Designing a minibinder against a bacterial SRPBCC family protein

The starting design is a 78-residue minibinder that lays two helices across a surface made mostly of strands on its target, a bacterial SRPBCC family protein.

Target sequence: MKNIGLTLLSLLVLLPFASRADERALLVVAEAVEINAQPAEVWKFVKRFDGLKDWHPAFAKSEIIKGRDGHVGAVRALTVKDGPTFTEELLAINDASMAYTYDIIESPLPLDRYQSTMTVKPNSSGGTTVTWIGTFVRKNPRDNLAEGESDAGAVKFISGAYAGGLQNLKKVMESK

Starting binder sequence: MSEDEEEEEERFERIKRRQAEQAFESFREQLSDPDVKDLEDIIEIVRQFILYARALGVEATDEQIEEFVRALLKKLKQ

The two are predicted to dock like this:
Amino acid sequence: MKNIGLTLLSLLVLLPFASRADERALLVVAEAVEINAQPAEVWKFVKRFDGLKDWHPAFAKSEIIKGRDGHVGAVRALTVKDGPTFTEELLAINDASMAYTYDIIESPLPLDRYQSTMTVKPNSSGGTTVTWIGTFVRKNPRDNLAEGESDAGAVKFISGAYAGGLQNLKKVMESK
Amino acid sequence: MSEDEEEEEERFERIKRRQAEQAFESFREQLSDPDVKDLEDIIEIVRQFILYARALGVEATDEQIEEFVRALLKKLKQ
């Protein structure tokens, strides 16, 4: 059993241009949908931080548990259908640019450092593009993990959640 | 408009810029990954780069664009 303290210091010296000891790759996901509805109507609907259950088919419940909906610092609790609960915090929202950013406070997902932005923009056809993007790392620092814990698995899971939610948002907004 | 709303807008611009910078770096690093070989995967990375810039409303700097294009050309030469 070796001098672990000295080894850690030597390792830090050997990485002069690297970020700290966190070597996990930053993962990025982006999904988008085109909606035949007015941007202002889409934004009014999706900006409700507690309203995720009204369009995202994966969630049975969404509600504000701290702060006020639409205000920075609001915390929502999301309950997956037949599944666990997440908590997420609104970090920023801007009505003029029709976008908001949030992160995860507590989650059963095998992810860390999750941050996500929803944006609403006019498209060239008189309708709306909604974009959902996220950045995160896998929680487990080990490599060669099971699919659900690997980088590829995490990307697939989040991409699927974004794409599936946006497709149903399209159906909801276009049926109005 | 209140001064609090102006401060929130400035903070949001900083958040968007920081997230865009991280994503642009990640897309460049993905092109360097030796497991990324198929043209479809390379095209998807380019599409994601463009989508992030559009979604966040943050223009990539000339340096970021140049670095991405260099990584792309290097990948295509492999």
């Amino acid at each position: 059993m070796k001098n672990i303290g000295l080894t850690l210091l030597s390792l830090l010296v050997l990485l002069p241009f690297a970020s700290r000891a966190d070597e996990r790759a930053l993962l990025v996901v982006a999904e988008a949908v085109e909606i035949n509805a007015q941007p202002a109507e889409v934004w009014k609907f999706v900006k409700r931080f507690d309203g995720l259950k009204d369009w995202h088919p994966a969630f049975a419940k969404s509600e504000i548990i701290k702060g006020r909906d639409g205000h920075v610092g609001a915390v929502r609790a999301l309950t997956v259908k037949d599944g666990p609960t997440f908590t997420e915090e609104l970090l920023a929202i801007n009505d003029a640019s029709m976008a908001y950013t949030y992160d995860i406070i507590e989650s059963p997902l095998p992810l860390d450092r999750y941050q996500s932005t929803m944006t609403v923009k006019p498209n060239s056809s008189g309708g709306t593009t909604v974009t959902w993007i996220g950045t995160f790392v896998r929680k487990n620092p080990r490599d060669n993990l099971a699919e659900g814990e690997s980088d590829a698995g995490a990307v697939k899971f989040i991409s699927g959640a974004y794409a599936g939610g946006l497709q149903n948002l399209k159906k909801v907004m276009e049926s109005k | 408009m209140s001064e609090d709303e102006e401060e929130e807008e400035e903070r949001f611009e900083r958040i968007k810029r920081r997230q865009a910078e991280q994503a642009f770096e990640s897309f460049r690093e993905q092109l360097s990954d030796p497991d990324v070989k198929d043209l479809e995967d390379i095209i998807e990375i380019v599409r994601q780069f463009i989508l992030y810039a559009r979604a966040l409303g943050v223009e990539a700097t000339d340096e970021q664009i140049e670095e991405f294009v260099r990584a792309l050309l290097k990948k295509l030469k492999q």

On binder helix 1, F12 rests against the patch around target A92 and A99, Q19 hydrogen-bonds to target T117 and the backbone of target Q115, and F27 meets target V28. On helix 2, L51, Y52, A55 and L56 cover the region around target A30, T131 and I133. All structures and effects on binding here come from computation, not experiment. Residues belong to the binder unless marked as the target's.

R54, on helix 2, hydrogen-bonds through its backbone to target K121. What does R54I do to binding?

Prediction: The substitution weakens binding and is dropped. I54 packs against target K121, but the hydrogen bond is gone. A branched hydrocarbon may be a poor neighbor for that charged lysine.

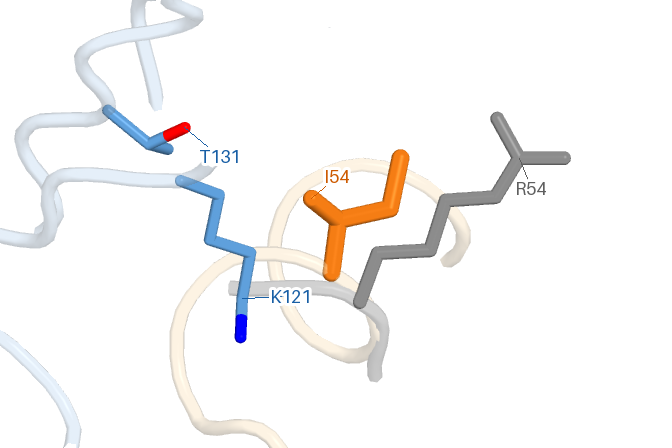
R54I near target K121 and T131, with the old side chain in gray, the new one in orange and target residues in blue. Throughout, dashed lines are the polar contacts of just the one model drawn; the text counts only contacts that most of the models share.

On helix 1, F12 contacts target A92, I93, N94, A99 and Y100, while I15 lies against target T101. How does F12Y/I15F/R54E fare, enlarging both and reversing the charge near target K121?

Prediction: It is strongly deleterious, and the starting design stays. The binder can no longer be placed reliably. Crowding under helix 1 is plausible, but no single substitution can be blamed.

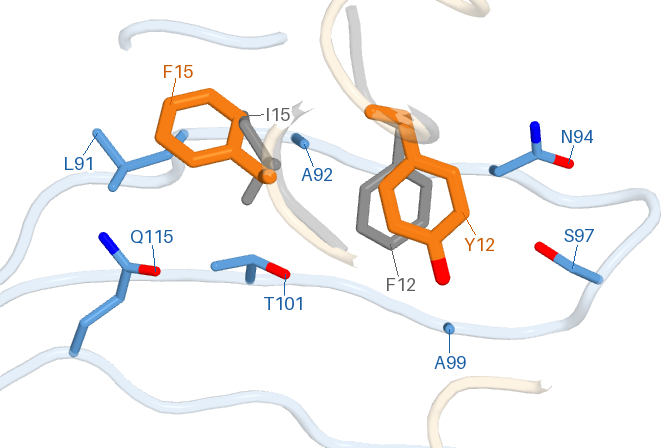
F12Y and I15F with target L91, A92, N94, A99 and T101.

A55, on helix 2, sets its methyl group against target T131. What follows from A55T?

Prediction: Binding is much weaker, so alanine stays. No dependable bound structure emerges, perhaps because threonine's branch needs more room than the site offers.

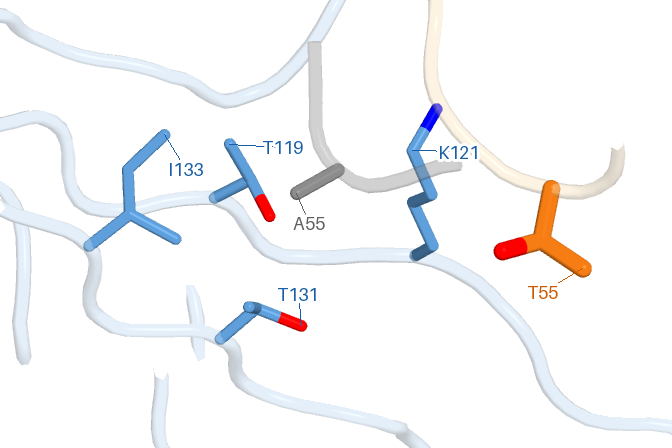
A55T laid onto the earlier design's pose, beside target T119, K121, T131 and I133.

What if the same alanine, next to target T131, gives way to a larger nonpolar residue in A55I?

Prediction: This too is strongly deleterious and is discarded, with the binder's placement uncertain. Since polar and nonpolar replacements both do badly, size or branching is the likelier problem. Both branch close to the backbone, which helices also tend to disfavor.

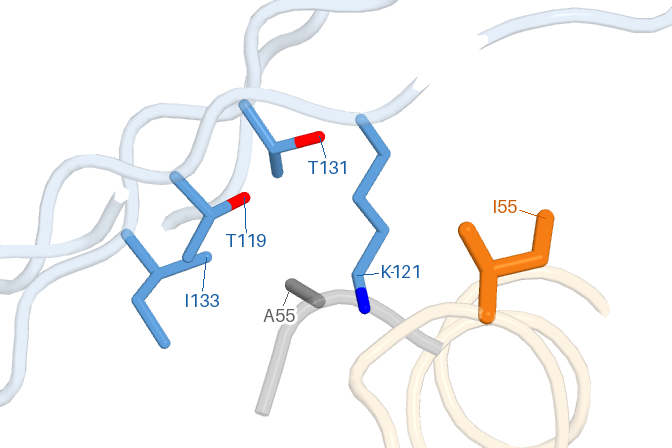
A55I superimposed on the earlier design's pose, with target T119, K121, T131 and I133.

Q22 on helix 1 leans on target L26, while E9 on that helix and R47 on helix 2 only graze target N94 and A30, respectively. What is the effect of E9R/Q22Y/R47F?

Prediction: The variant weakens binding greatly and is set aside. Without a trustworthy bound arrangement, contacts cannot show whether the altered charges or the added rings are responsible.

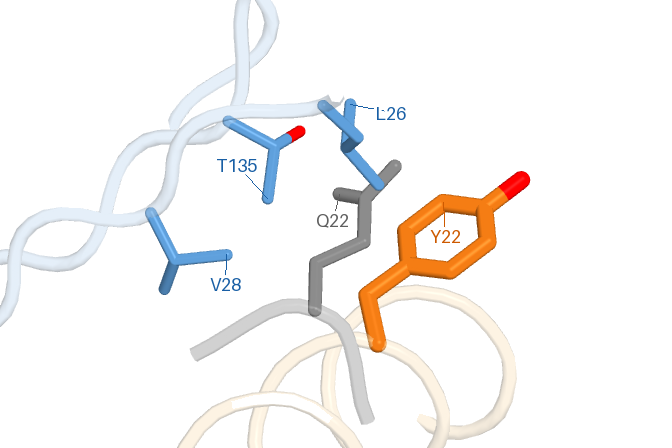
Q22Y with target L26, V28 and T135.

E9 makes only glancing contact with target N94. How does the shorter, uncharged side chain of E9N perform?

Prediction: Binding weakens, and E9 is retained. N9 does hydrogen-bond to target N94, and R47 gains a salt bridge to target E31. However, E44 also approaches that like-charged glutamate and L51 leaves target A30, which may outweigh the gains.

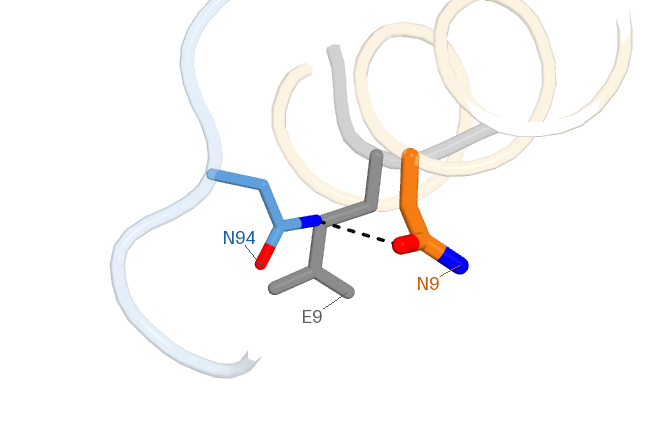
E9N beside target N94.

The ring of F27, on helix 1, lies against target V28. What happens with F27L?

Prediction: The substitution strengthens binding, giving a new best design so far. L27 still meets target V28, while F12 adds target T101, Y52 adds target T135, and R47 pairs with target E31. A smaller side chain may let both helices settle more comfortably.

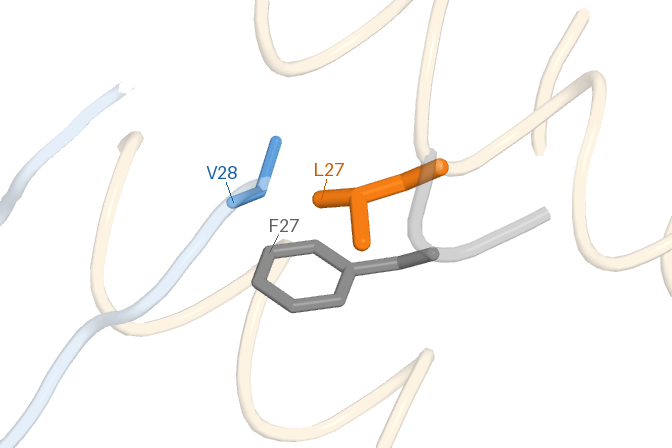
F27L beside target V28.

In this design, Y52 touches target V28, A30, I133 and T135 and hydrogen-bonds to the backbone of target V29 and G134. Q22 contacts target L26, and R28 on helix 1 has no lasting target partner. What does Q22N/R28Q/Y52R do?

Prediction: It is highly deleterious and is not kept. N22 still reaches target L26 and Q28 stays free, but R52 retains only target I133. Placing a charge on this largely nonpolar patch is a likely cost, though the variant does not isolate it.

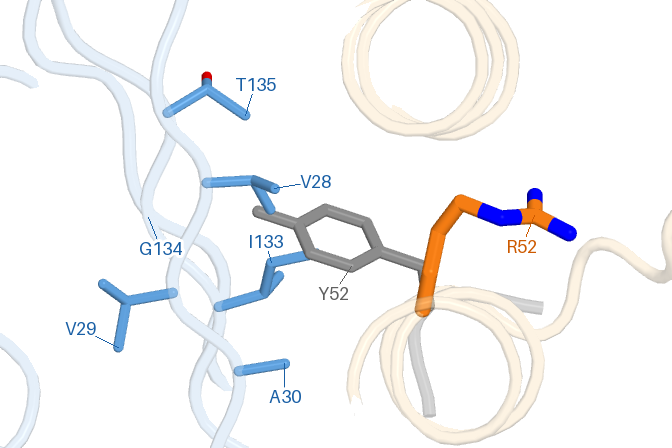
Y52R with target V28, V29, A30, I133, G134 and T135.

F12 covers the patch around target A92 and A99, S26 on helix 1 touches target L26 and hydrogen-bonds to its backbone, and S32, farther along, has no consistent target contact. How does F12L/S26A/S32E compare with the best design so far?

Prediction: The combination is beneficial, and all three substitutions join F27L. L12 keeps target A92, N94, A99 and Y100, A26 rests on target L26 without the hydrogen bond, and E32 stays clear. Nearby, E9, R11 and I15 gain packing on target N94, A92 and L91, respectively. Helix 1 may fit better with less bulk, but the credit belongs to the set.

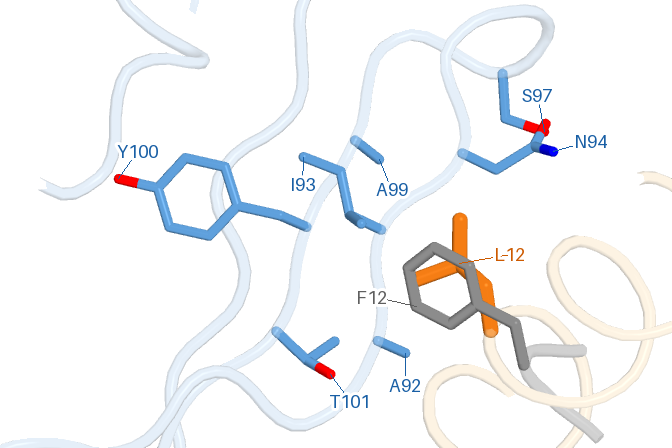
F12L among target A92, I93, N94, A99, Y100 and T101.

Q19 now hydrogen-bonds to target T117, T135 and the backbone of target Q115, and also touches target I133. What does Q19K bring?

Prediction: It weakens binding sharply and is rejected, leaving no reliable picture of the complex. Glutamine's amide both donates and accepts hydrogen bonds, whereas charged lysine only donates, so it probably cannot satisfy this polar site.

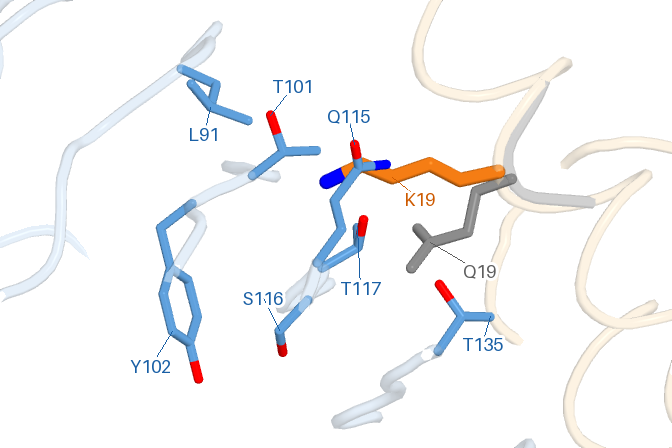
Q19K laid onto the earlier design's pose, near target Q115, S116, T117 and T135.

Alongside Q19's polar network, Y52 bonds to the backbone of target V29 and G134, and A55 touches target T131 while its backbone bonds to target T119. What is expected of Q19K/Y52F/A55V?

Prediction: The variant is strongly deleterious and is dropped. Its position on the target is unresolved. Q19K alone could account for this, and valine resembles the earlier branched replacements of A55, so Y52F cannot be judged.

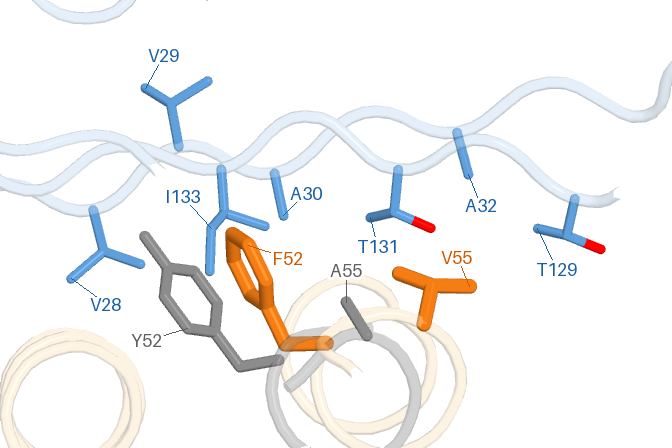
Y52F and A55V overlaid on the earlier design's pose, with target V28, A30, T131 and I133.

L51 sits on target A30 and L56 on target T117 and I133, while E25 on helix 1 makes no persistent target contact. How does E25N/L51Y/L56E affect binding?

Prediction: Binding is weaker, so the best design so far stands. N25 remains free, Y51 touches target A30 and E31, and E56 trades leucine's partners for target K121. Y52 also loses its bonds to the target backbone. Removing nonpolar cover from target I133 may contribute, although the substitutions cannot be separated.

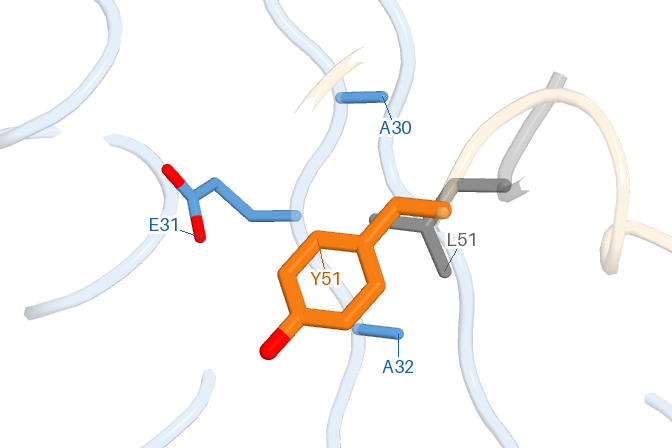
L51Y with target A30, E31 and A32.

R11, on helix 1, bonds to the backbone of target L91 and touches target A92. Q19 occupies the polar site around target T117, and L27 meets target V28. What comes of R11Q/Q19R/L27M?

Prediction: Binding weakens greatly, and none is kept. M27 still touches target V28, and R19 bonds to target Q115, T135 and the backbone of target R113, but no longer to target T117. Q11 disengages, and L12 loses target N94 and A99, suggesting that the substitutions together unseat this end of helix 1.

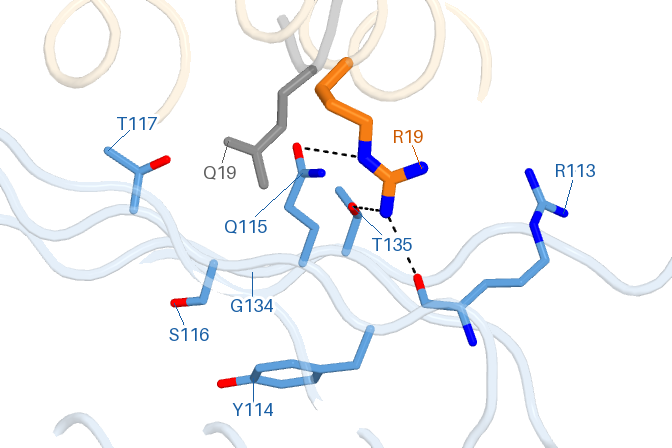
Q19R with target R113, Q115, T117 and T135.

R54 still makes its backbone hydrogen bond to target K121. What does R54Q change?

Prediction: It is about neutral, and arginine stays. Q54 only brushes target K121, so that bond seems dispensable. The earlier cost of isoleucine may therefore reflect its branching or nonpolar character more than the lost bond.

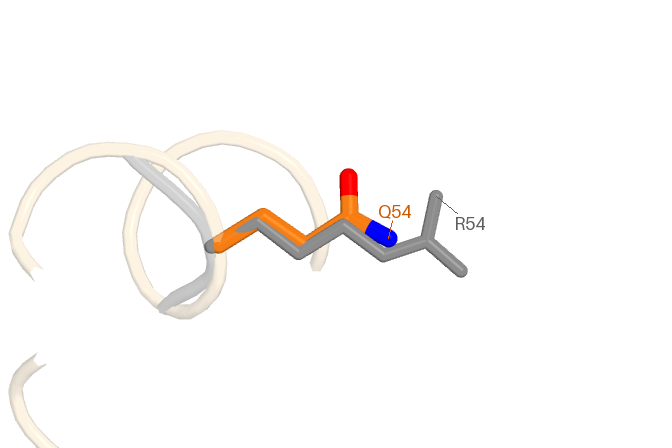
R54Q, with no target residue near enough to be drawn.

On helix 1, E5 and E13 skim target N94 and S97, respectively, while L27 rests on target V28. How does E5M/E13W/L27Q fare?

Prediction: The set is strongly deleterious and is left behind. M5 stays marginal, W13 finds no stable partner, and Q27 hardly reaches target V28. On helix 2, Y52 loses target V29 and A55 its bond to target T119. A polar amide beside valine may be unfavorable, but replacing the glutamates could matter too.

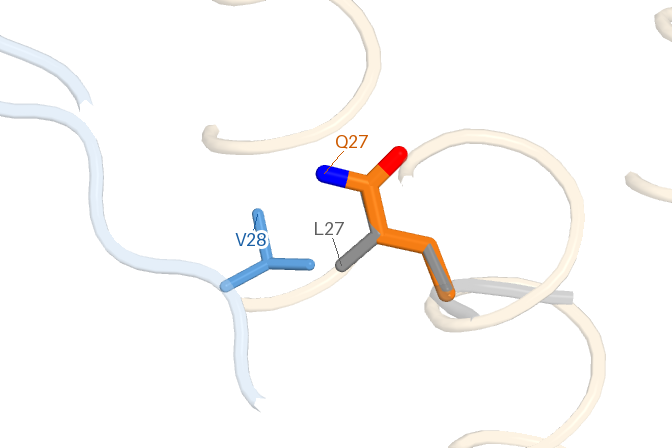
L27Q beside target V28.

Y52 spreads over target V28, V29, A30, I133 and T135, with hydrogen bonds to the backbone of target V29 and G134. What is the effect of Y52I?

Prediction: It strengthens binding and is carried forward. I52 touches only target A30 and I133. The tyrosine's hydrogen bonds disappear, as do those from Q48 to target A30 and from R54 to target K121. The contacts do not explain the gain, though a compact nonpolar residue may be easier to bury here.

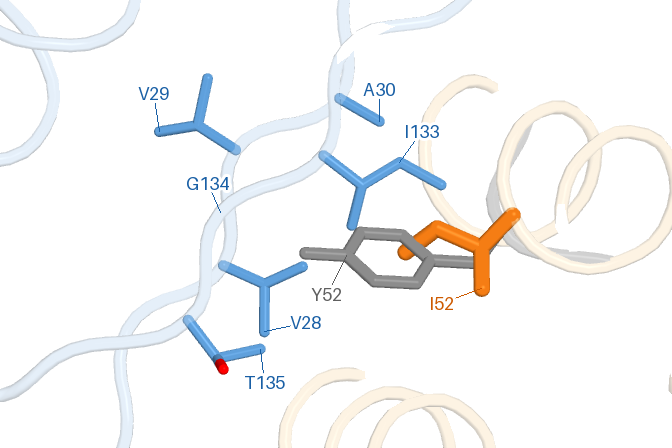
Y52I with target V28, V29, A30, I133, G134 and T135.

With I52 in place, L27 only grazes target V28. What does L27A do?

Prediction: The substitution is beneficial and is kept. A27 itself scarcely reaches target V28, but A26 now packs there, Q22 meets target L26 and Q48 meets target V29, while I52 leaves target A30. As with F27L, trimming this position seems to help other residues approach the target.

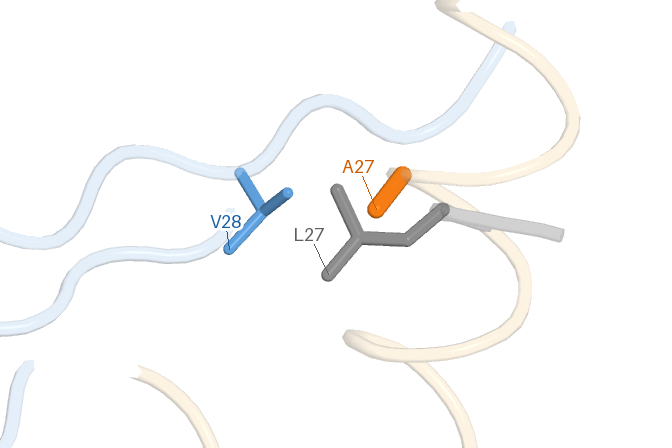
L27A beside target V28.

The best design overall carries F12L/S26A/F27A/S32E/Y52I. It is predicted to bind much more strongly than the starting design, and its interface is modelled with confidence.

Final binder sequence: MSEDEEEEEERLERIKRRQAEQAFEAAREQLEDPDVKDLEDIIEIVRQFILIARALGVEATDEQIEEFVRALLKKLKQ

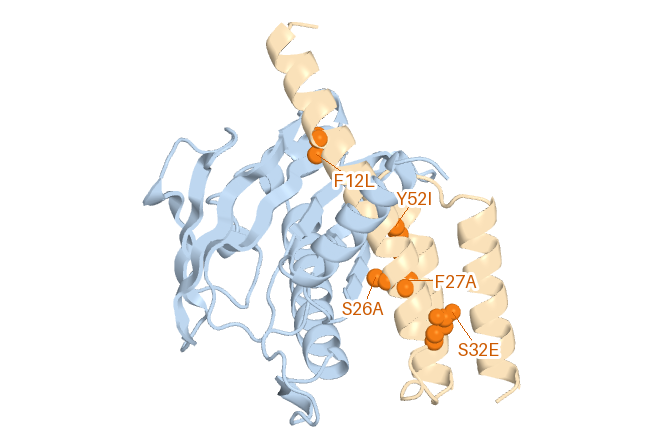
The final complex, with the target in pale blue, the binder in pale orange and side chains that differ from the start as orange spheres.

On helix 1, the predictions favor aliphatic side chains at 12 and 15, over target L91, A92, A99 and T101, with R11 bonding to the neighboring target backbone. They favor glutamine at 19 for the polar site formed by target Q115, T117 and T135. Near target L26 and V28 they favor small residues, with direct support for alanine at 27 and support only in combination for alanine at 26, as for leucine at 12.

On helix 2, they favor compact nonpolar packing, with L51 on target A30 and I52, A55 and L56 around target I133. Polar residues border this patch in the final model: Q48 bonds to the backbone of target A30, and R47 and R54 form salt bridges with target E31 and E34, though glutamine at 54 does about as well in an earlier design. The predictions argue against lysine at 19, isoleucine at 54, branched residues at 55 and, less certainly, charges at 52 or 56. Overall, they appear to favor a close fit over added bulk or extra hydrogen bonds.